Recognition of Escherichia coli TraB by an antibody Fv

A valine on a strand of Protein TraB, from Escherichia coli, lay where the two chains of an antibody Fv converged, surrounded by their nonpolar side chains. All structures and binding effects described here were predicted by a model, and none was measured in an experiment.

Target sequence: MNKVQIGAPRTSASPGVIMKPEGSVKIAVMNGSRQVDQVVNGEWLTMKVLPEAGLPKGIHQLSDAKDASKNVHPHKHVGQVLHDDGRNVYQFSEGGIVKHSRGIFEKPPVVGKNYEIAYSRGQGKVIGEVSQEQAAKAEQKRSRSI

Starting Fv: VH: QVQLQESGPGLVKPSETLSLTCTVSGFSVSSYAWHWVRQAPGKGLEWLGVIFPNGNTNYNTPFTSRLTISVDTSKNQFSLKLSSVTAADTAVYYCARMKDVPLDHWGQGTLVTVSS VL: EIVLTQSPDFQSVTPKEKVTITCRASQSVEGSVHWYQQKPDQSPKLLIKHASTLESGIPSRFSGSGSGTDFTLTINSLEAEDAATYYCQQSEWFPWTFGQGTKLEIK

Predicted complex (target, then binder):
């Protein structure tokens, strides 16, 4: 049986990336594309290459996402969907990346689009897609309240 | 303005290592992911693998034990080494740049013949 | 591994005709199909990215459509310079794979 080799950095001397537990996922956005990277046998491996989808450049650690259903403040989340793994949908929000059960979505969300998602007593509801302008206003408002 | 040029020996003996270099002009080799693709005479395109700016690689399944793709940033080059070659490895080898996911620039290709 | 099956393998066509080439994936690749043109003794050239987006500098007679498993490259009003082999390629899953190619000749 031929083994699929999925590359990983071999050096610890230039870590642009924080090492995470086995199975952790990060999204690296650069040069018009994004890489879905996962820790496999102690190394970051690139599992997929997908379109950038208008996401901010940089490395986005999904393992740090907070579960929005667990009374995460704020209870309303406005921002771009970063990733959908079939079980969870990850979204940029005020305090960083949050995750939502995929099950609250009637239709698969579009990565890169902005959504408003609200929680009441741990129950999530997708209010709808919002414009970039609306999302930018929510972001600015969030920054000032810090 | 992006130019890619493959270079290396055109003839390699069976069981030896095929070694090719792609010289990149117009952009830093560190700015993109780079692929190797080959085409046996009269046949279709076969994807070999990719190297990403962070050094990650991914190799096509038949080649995982024989293929190494690496980058030399000081020479603005990336390379392919394919060990233990046979006549089945006779092909035109292309280097290519990945941008917006697909391969938007290709080298002109270099024929490598594996023969005694 | 995702197998891409193109149809037809070969077609001899008259200039100005509409040409349709299909690419079927063995499982869903969503919109992650790209089309390349390869003229004799030349390297491949990107035509269509992400199923339907025309690459810069490619004539508007080329178009692409499809999603999931079924994809189409269309050449409206074929020109003599379009004689080439055409490949679809999927990037949704590693390893990346190409279709077997479709060779177009001009009558």
């Amino acid at each position: 049986m031929n083994k699929v080799q999925i590359g990983a950095p071999r050096t610890s001397a230039s870590p642009g990336v924080i090492m995470k537990p086995e199975g952790s996922v990060k999204i690296a956005v650069m040069n018009g594309s994004r890489q879905v990277d996962q820790v496999v046998n102690g190394e970051w491996l690139t599992m997929k290459v997908l379109p950038e989808a208008g996401l901010p450049k940089g490395i986005h650690q999904l393992s740090d996402a907070k579960d929005a259903s667990k009374n995460v403040h704020p209870h309303k989340h406005v921002g771009q969907v970063l990733h959908d793994d079939g079980r969870n949908v990850y979204q940029f929000s005020e305090g960083g990346i949050v995750k939502h059960s995929r099950g609250i979505f009637e239709k698969p969300p579009v990565v890169g689009k902005n959504y408003e998602i609200a929680y009441s007593r741990g129950q999530g509801k997708v209010i709808g897609e919002v414009s970039q302008e609306q999302a930018a206003k929510a972001e600015q408002k969030r920054s000032r309240s810090i | 303005q992006v130019q890619l040029q493959e270079s290396g020996p055109g003839l390699v003996k069976p069981s030896e290592t095929l070694s090719l270099t792609c010289t990149v002009s117009g952009f830093s080799v560190s700015s993109y992911a780079w692929h190797w693709v080959r085409q046996a005479p009269g046949k279709g395109l076969e994807w070999l693998g990719v190297i990403f700016p962070n050094g990650n690689t991914n190799y096509n399944t038949p080649f995982t034990s024989r293929l190494t793709i690496s980058v030399d940033t000081s020479k603005n080059q990336f390379s392919l080494k394919l060990s233990s070659v046979t006549a089945a490895d006779t092909a035109v080898y292309y280097c290519a740049r990945m941008k917006d996911v697909p391969l938007d620039h290709w080298g002109q290709g270099t024929l490598v013949t594996v023969s005694s | 591994e995702i197998v891409l099956t193109q149809s037809p393998d070969f077609q001899s066509v008259t200039p100005k005709e509409k040409v349709t080439i299909t690419c079927r994936a063995s499982q869903s690749v969503e919109g992650s199909v790209h089309w390349y043109q390869q003229k004799p003794d030349q390297s491949p050239k990107l035509l269509i990215k992400h199923a339907s987006t025309l690459e810069s500098g490619i004539p508007s007679r080329f178009s692409g459509s499809g999603s999931g498993t079924d994809f189409t490259l269309t050449i409206n009003s074929l020109e003599a310079e379009d004689a080439a082999t055409y490949y679809c390629q999927q990037s949704e899953w590693f390893p990346w794979t190409f279709g077997q190619g479709t060779k177009l000749e001009i009558k």

Residues are numbered sequentially along each chain, not by an antibody convention. The valine, target Val49, touched heavy-chain Phe52, Met98 and Val101 and light-chain Phe94. Next to it, target Lys48 formed a salt bridge with light-chain Glu92. Each variant was made from and compared with the template, meaning the best design so far.

(1) Light-chain S91L replaced a CDR-L3 serine that only grazed target Val49. The variant was far inferior by the score. Leucine made no better contact with the valine, and the Fv shifted, separating heavy-chain Val101 from target Val49 and light-chain His50 from target Pro51. The larger side chain probably could not fit without disturbing its neighbours.

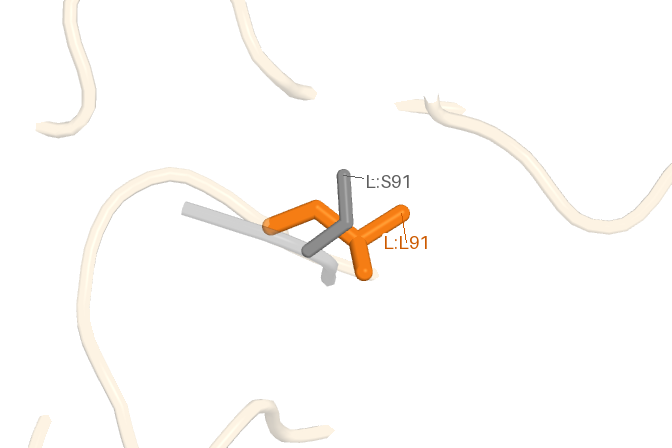
Light-chain S91L, with the old side chain gray and the new one orange; target residues, blue in other close-ups, are too distant to be drawn. Throughout, dashed lines are the polar contacts of just the one model drawn; the text follows the consensus of the predictions, so the two can differ.

(2) In CDR-H3, heavy-chain M98Y exchanged a methionine resting against target Val49 for tyrosine. This proved far inferior, and the Fv could no longer be placed reliably on the target. A flexible methionine can mould itself around a valine, which a rigid ring may have been unable to do.

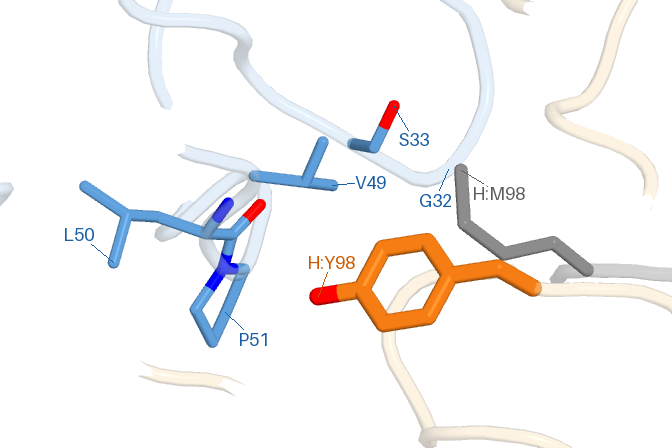
Heavy-chain M98Y with target Gly32, Ser33, Val49, Leu50 and Pro51.

(3) Heavy-chain N56E altered a CDR-H2 asparagine that was hydrogen-bonded to target Thr46. By the score, the variant was far inferior. No trustworthy arrangement emerged, so it can only be inferred that a longer, charged side chain was a poor substitute for the neutral amide.

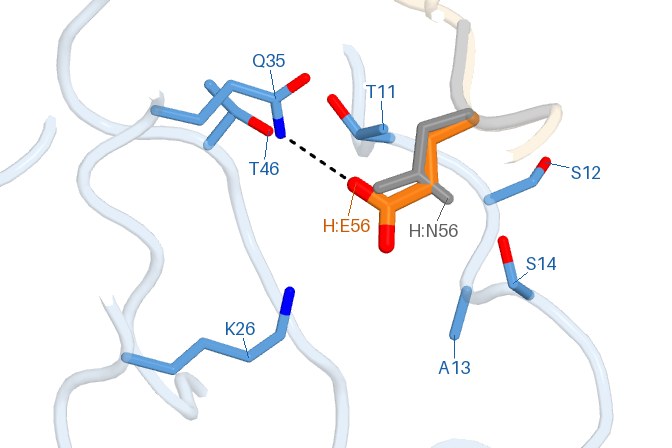
Heavy-chain N56E, with the old binder laid onto the new pose, near target Ser12, Ser14, Lys26, Gln35 and Thr46.

(4) Heavy-chain Y59H changed a CDR-H2 tyrosine lying against target Gln5. The result was about level with the template, which was retained. In a shifted complex, histidine met target Gly7 instead, suggesting that this particular contact with the target's N-terminal stretch was replaceable.

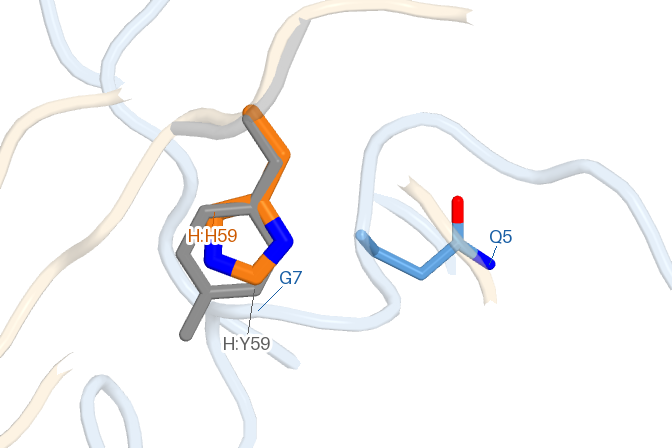
Heavy-chain Y59H with target Gln5 and Gly7.

(5) Heavy-chain Y32H put histidine in place of a CDR-H1 tyrosine that leaned on target Asn31. The score hardly moved, and the mutation was not kept. Histidine only brushed Asn31, and heavy-chain Ser31 lost its backbone hydrogen bond to that residue. New CDR-H2 contacts in the shifted complex may have compensated.

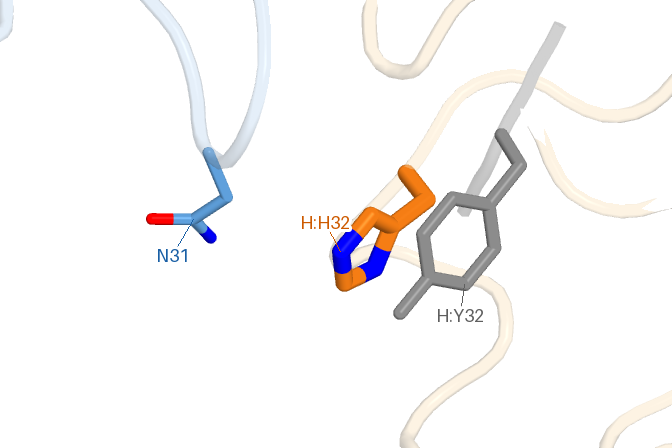
Heavy-chain Y32H beside target Asn31.

(6) Light-chain W93D substituted aspartate for a CDR-L3 tryptophan packed against target Lys48. The variant was comparable to the template and did not replace it. The Fv moved, and aspartate hydrogen-bonded to target Asn2 rather than pairing with the lysine. The large ring appeared dispensable, although other new contacts near the target's N-terminus may have masked a cost.

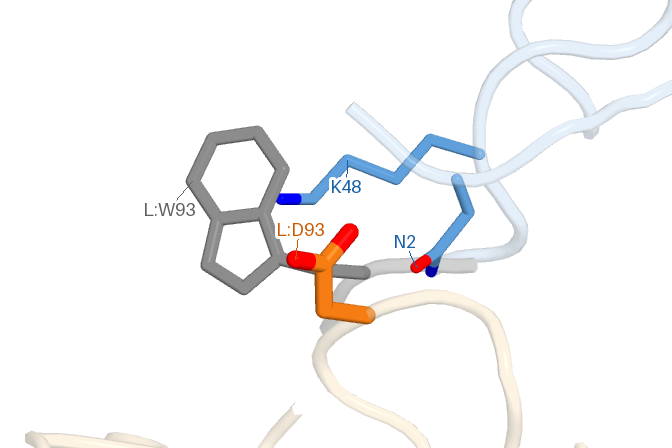
Light-chain W93D with target Asn2 and Lys48.

(7) Heavy-chain N56Y placed an aromatic ring where asparagine had bonded to target Thr46. It was far inferior by the score, and the position of the Fv was uncertain. Because tyrosine is neutral, charge alone could not explain both this result and that of glutamate; the size and bonding geometry of asparagine seemed more relevant.

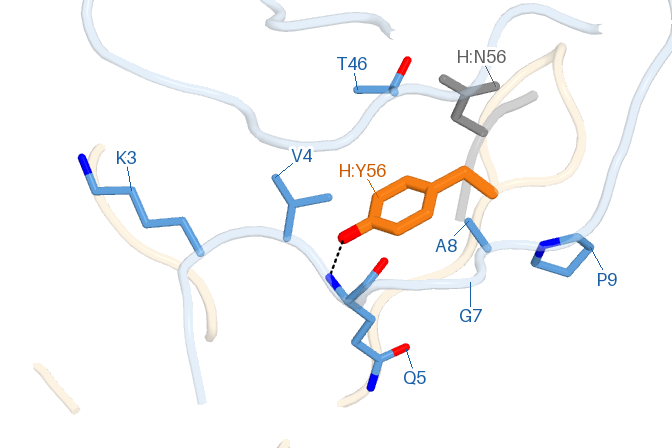
Heavy-chain N56Y with target residues including Lys3, Gln5, Pro9 and Thr46.

(8) Heavy-chain F52Y added a hydroxyl to the CDR-H2 ring that spanned target Gln35, Thr46 and Val49. The outcome was essentially unchanged, so phenylalanine stayed. Although the Fv shifted, tyrosine kept the same partners, which suggested that the shared ring did the useful work.

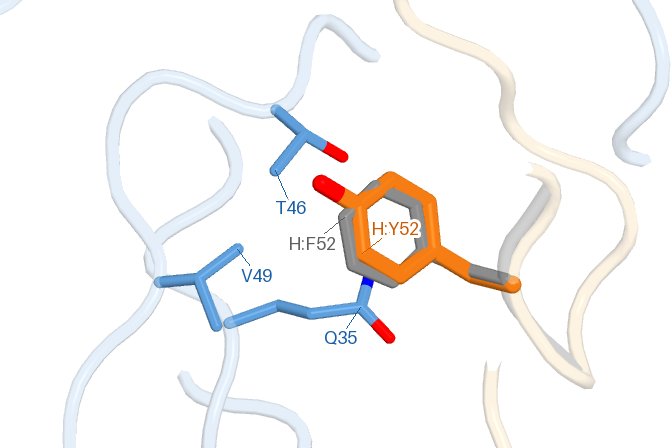
Heavy-chain F52Y, with the old binder laid onto the new pose, beside target Gln35, Thr46 and Val49.

(9) Heavy-chain N56M traded the amide bonded to target Thr46 for a flexible, nonpolar side chain. The variant was inferior by the score. Methionine lay along target Trp44, Leu45 and Thr46 without the hydrogen bond, and the shifted Fv also lost the bond from heavy-chain Ser31 to target Asn31. Packing apparently repaid only part of what the short amide had supplied.

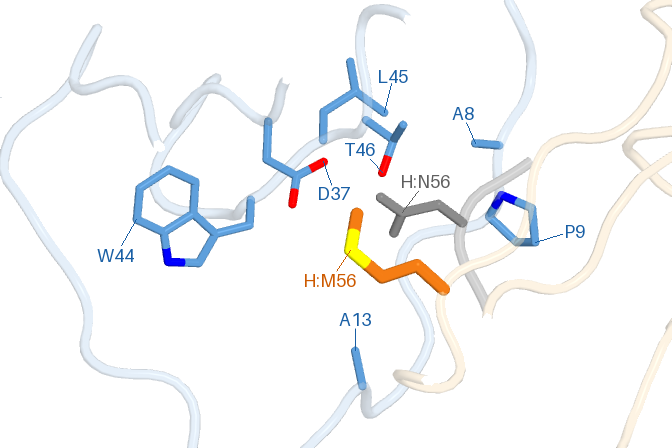
Heavy-chain N56M with target residues including Asp37, Trp44, Leu45 and Thr46.

(10) Heavy-chain P53A replaced a CDR-H2 proline in contact with target Met30. This variant was superior by the score and became the template. Alanine still touched Met30, while heavy-chain Asn58 gained hydrogen bonds to the backbone of target Ile6 and Ala8. Heavy-chain Phe52 and Val101 lost contact with target Val49. Removing the proline's backbone constraint may have let the loop settle more favorably.

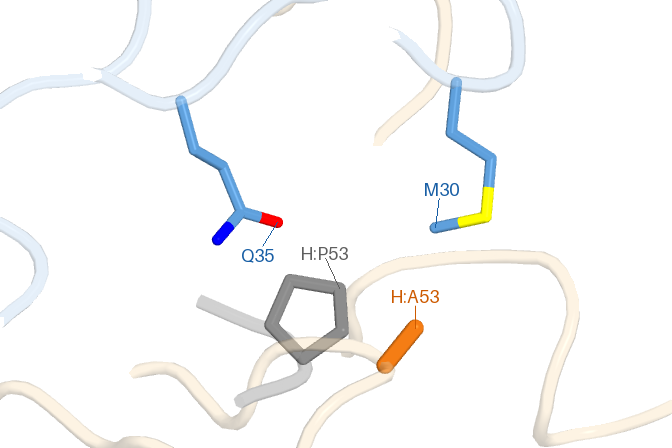
Heavy-chain P53A with target Met30 and Gln35.

(11) Heavy-chain F52N put a small amide in place of the ring, which now rested on target Gln35 and Thr46. The score placed it far below the template. Asparagine hydrogen-bonded to target Gln35, Asp37 and Thr46, but the Fv moved and lost bonds elsewhere. Since tyrosine had been tolerated, the position probably needed a broad aromatic face, for which extra hydrogen bonds were no substitute.

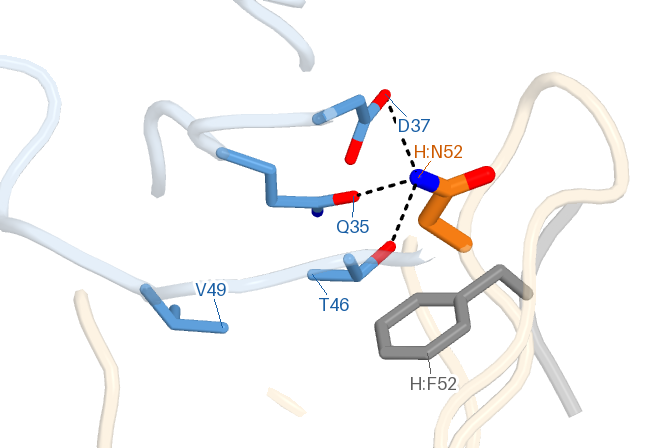
Heavy-chain F52N with target Gln35, Asp37, Thr46 and Val49.

(12) Heavy-chain T57Y enlarged a CDR-H2 residue whose backbone was hydrogen-bonded to that of target Arg10. The variant was far inferior. Tyrosine packed against target Arg10 and Leu45, bonded to Glu43 and paired its backbone with that of Thr46. In the accompanying shift, heavy-chain Tyr32 left target Asn31, and heavy-chain Asn56 lost its bonds to target Ser12 and Trp44. Accommodating the ring presumably cost more than its contacts returned.

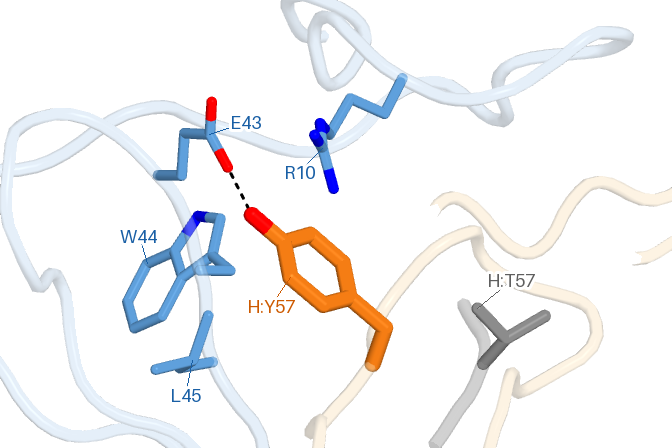
Heavy-chain T57Y with target Arg10, Glu43, Trp44 and Leu45.

(13) Heavy-chain N54E introduced a negative charge at a CDR-H2 position whose backbone bonded to target Ser14. Superior by the score, it was carried forward with P53A. Glutamate touched target Val17 and hydrogen-bonded to Gln35, and a shift returned heavy-chain Phe52 and Val101 to target Val49. The longer reach and restored packing may have outweighed the nearby negative charge of target Asp37.

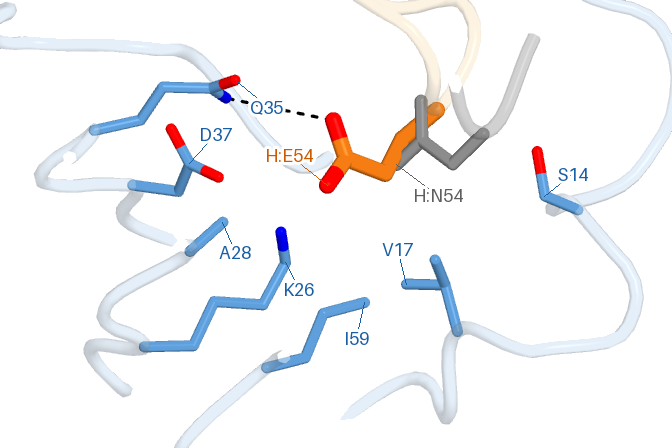
Heavy-chain N54E with target residues including Ser14, Val17, Lys26, Gln35 and Asp37.

(14) Heavy-chain A33S added a hydroxyl to a CDR-H1 alanine that scarcely reached target Met30. The variant was slightly superior and became the template. Serine made only glancing contact with target Gln35, and the contacts did not explain the small gain.

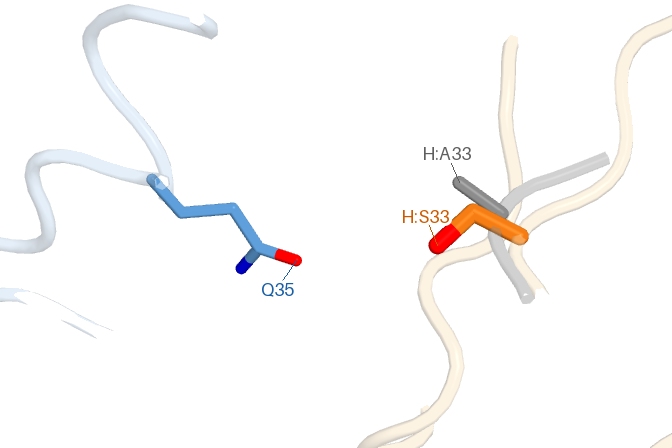
Heavy-chain A33S beside target Gln35.

(15) Heavy-chain A53Y placed a large ring where alanine touched target Met30. By the score the two were about equal, and alanine remained. Tyrosine kept that contact, and its backbone bonded to target Ser14 in a shifted complex. This tolerance suggested that the earlier gain at this position came from removing proline rather than from a small side chain.

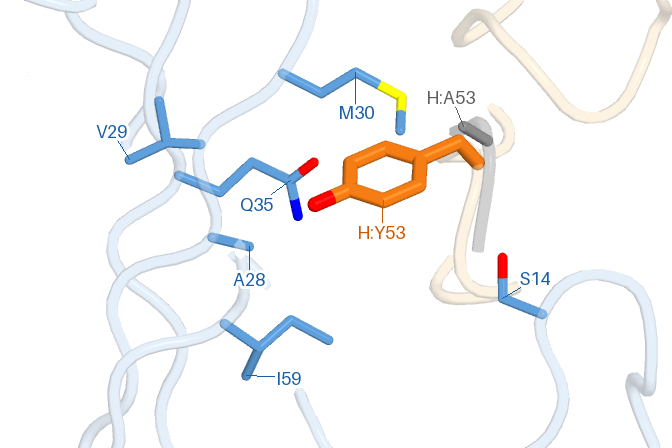
Heavy-chain A53Y with target residues including Ser14, Ala28, Met30 and Gln35.

(16) Heavy-chain T57H changed a threonine that, in this template, had no consistent partner on the target. The result was inferior by the score. Histidine just skimmed target Leu45, while the Fv shifted and lost two template interactions: a salt bridge from heavy-chain Glu54 to target Lys26, and a hydrogen bond from heavy-chain Asn58 to the backbone of target Thr46. As with tyrosine, a ring here seemed to displace its neighbours.

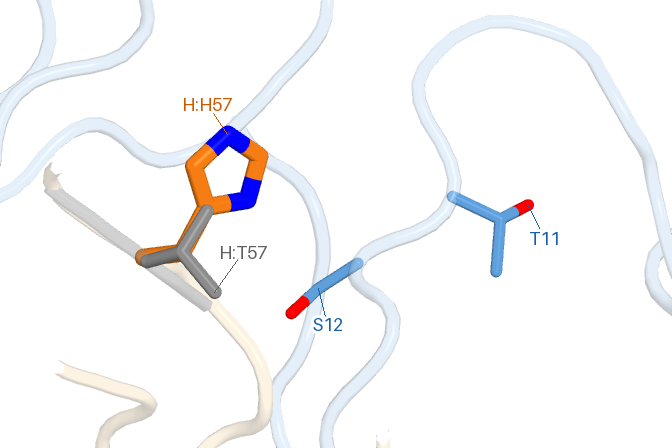
Heavy-chain T57H with target Thr11 and Ser12.

(17) Heavy-chain V101F enlarged a CDR-H3 valine nestled among target Ser33, Val49, Leu50 and Pro51. It was far inferior, and no dependable model of the complex resulted. Valine probably already filled the available space, so that more hydrophobic bulk brought crowding.

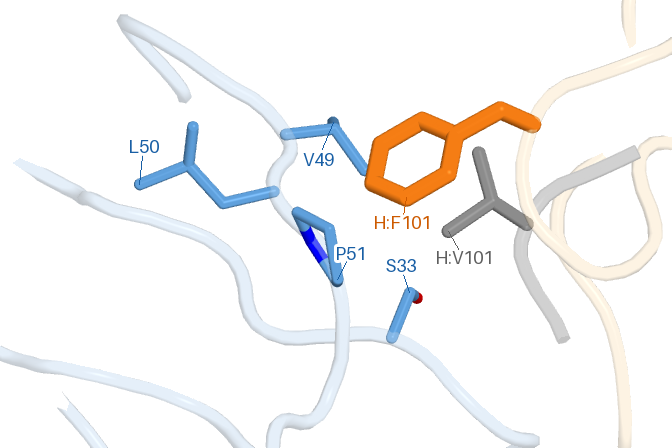
Heavy-chain V101F with target Ser33, Val49, Leu50 and Pro51.

(18) Heavy-chain D100T replaced a CDR-H3 aspartate joined to target Asn31 by a hydrogen bond between their backbones. The variant was far inferior by the score, and its placement was unresolved. Threonine could in principle make the same bond, so that contact did not explain the loss. Aspartate may have supported a loop shape that the branched, neutral residue did not.

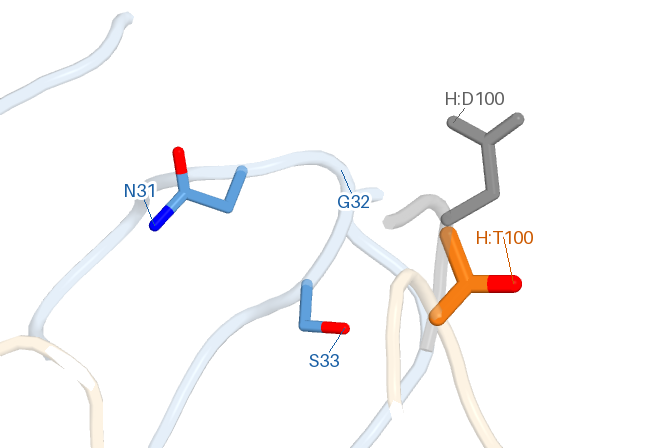
Heavy-chain D100T with target Asn31, Gly32 and Ser33.

(19) Light-chain S91I put isoleucine in place of the serine at the fringe of target Val49. This was far inferior to the template. Contact with the valine remained marginal, while a shift separated heavy-chain Val101 from target Leu50, light-chain His50 from target Pro51 and light-chain Phe94 from target Lys48. Together with leucine, it suggested that nonpolar bulk here disrupted the surrounding packing.

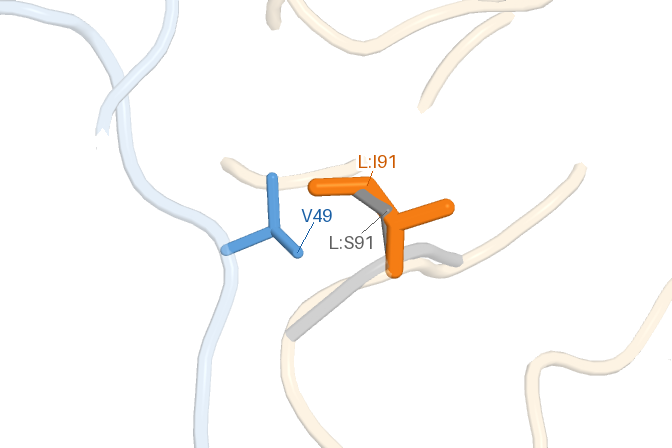
Light-chain S91I, with the old binder laid onto the new pose, near target Val49.

The best design overall was variant 14, which carried heavy-chain A33S/P53A/N54E and an unchanged light chain. It was far superior to the starting Fv by the score, and its interface was predicted with confidence.

Final Fv: VH: QVQLQESGPGLVKPSETLSLTCTVSGFSVSSYSWHWVRQAPGKGLEWLGVIFAEGNTNYNTPFTSRLTISVDTSKNQFSLKLSSVTAADTAVYYCARMKDVPLDHWGQGTLVTVSS VL: EIVLTQSPDFQSVTPKEKVTITCRASQSVEGSVHWYQQKPDQSPKLLIKHASTLESGIPSRFSGSGSGTDFTLTINSLEAEDAATYYCQQSEWFPWTFGQGTKLEIK

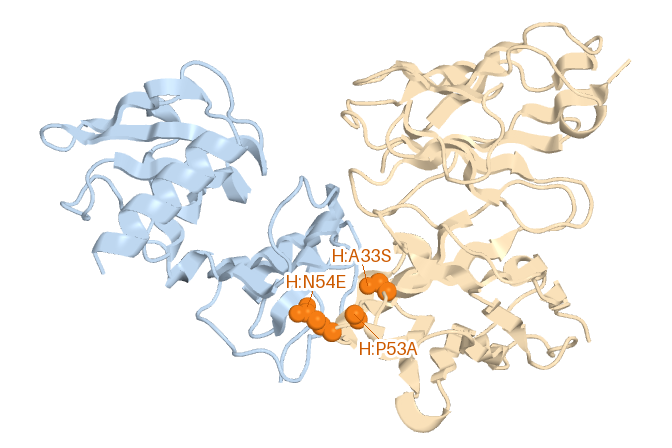
The whole final complex, with the target pale blue, the binder pale orange and the side chains of heavy-chain A33S/P53A/N54E as orange spheres.

The predictions favored a closely fitted nonpolar core around target Val49. It comprised an aromatic ring at heavy-chain 52, a flexible methionine at heavy-chain 98 and a compact valine at heavy-chain 101, with light-chain Phe94 and Trp96 alongside. Light-chain His50 against target Pro51 and light-chain Glu92 paired with target Lys48 bordered this core, although these four light-chain residues were never varied.

Around the core, the favored polar residues were heavy-chain Asn56, bonded to target Thr46; heavy-chain Asp100, whose backbone met that of target Asn31; and heavy-chain Glu54, which paired with target Lys26 in the final model despite lying near Asp37. Alanine was preferred to proline at heavy-chain 53, where tyrosine did about as well, and serine had a slight advantage at heavy-chain 33. Heavy-chain 32 and 59 and light-chain 93 each tolerated the one substitution tried.

The predictions disfavored introducing rings at heavy-chain 57, 98 or 101, lengthening heavy-chain Asn56, replacing heavy-chain Asp100 with threonine, removing the ring at heavy-chain 52, and adding nonpolar bulk at light-chain 91. Several inferior variants gained contacts, so a new interaction was best judged together with whatever it displaced.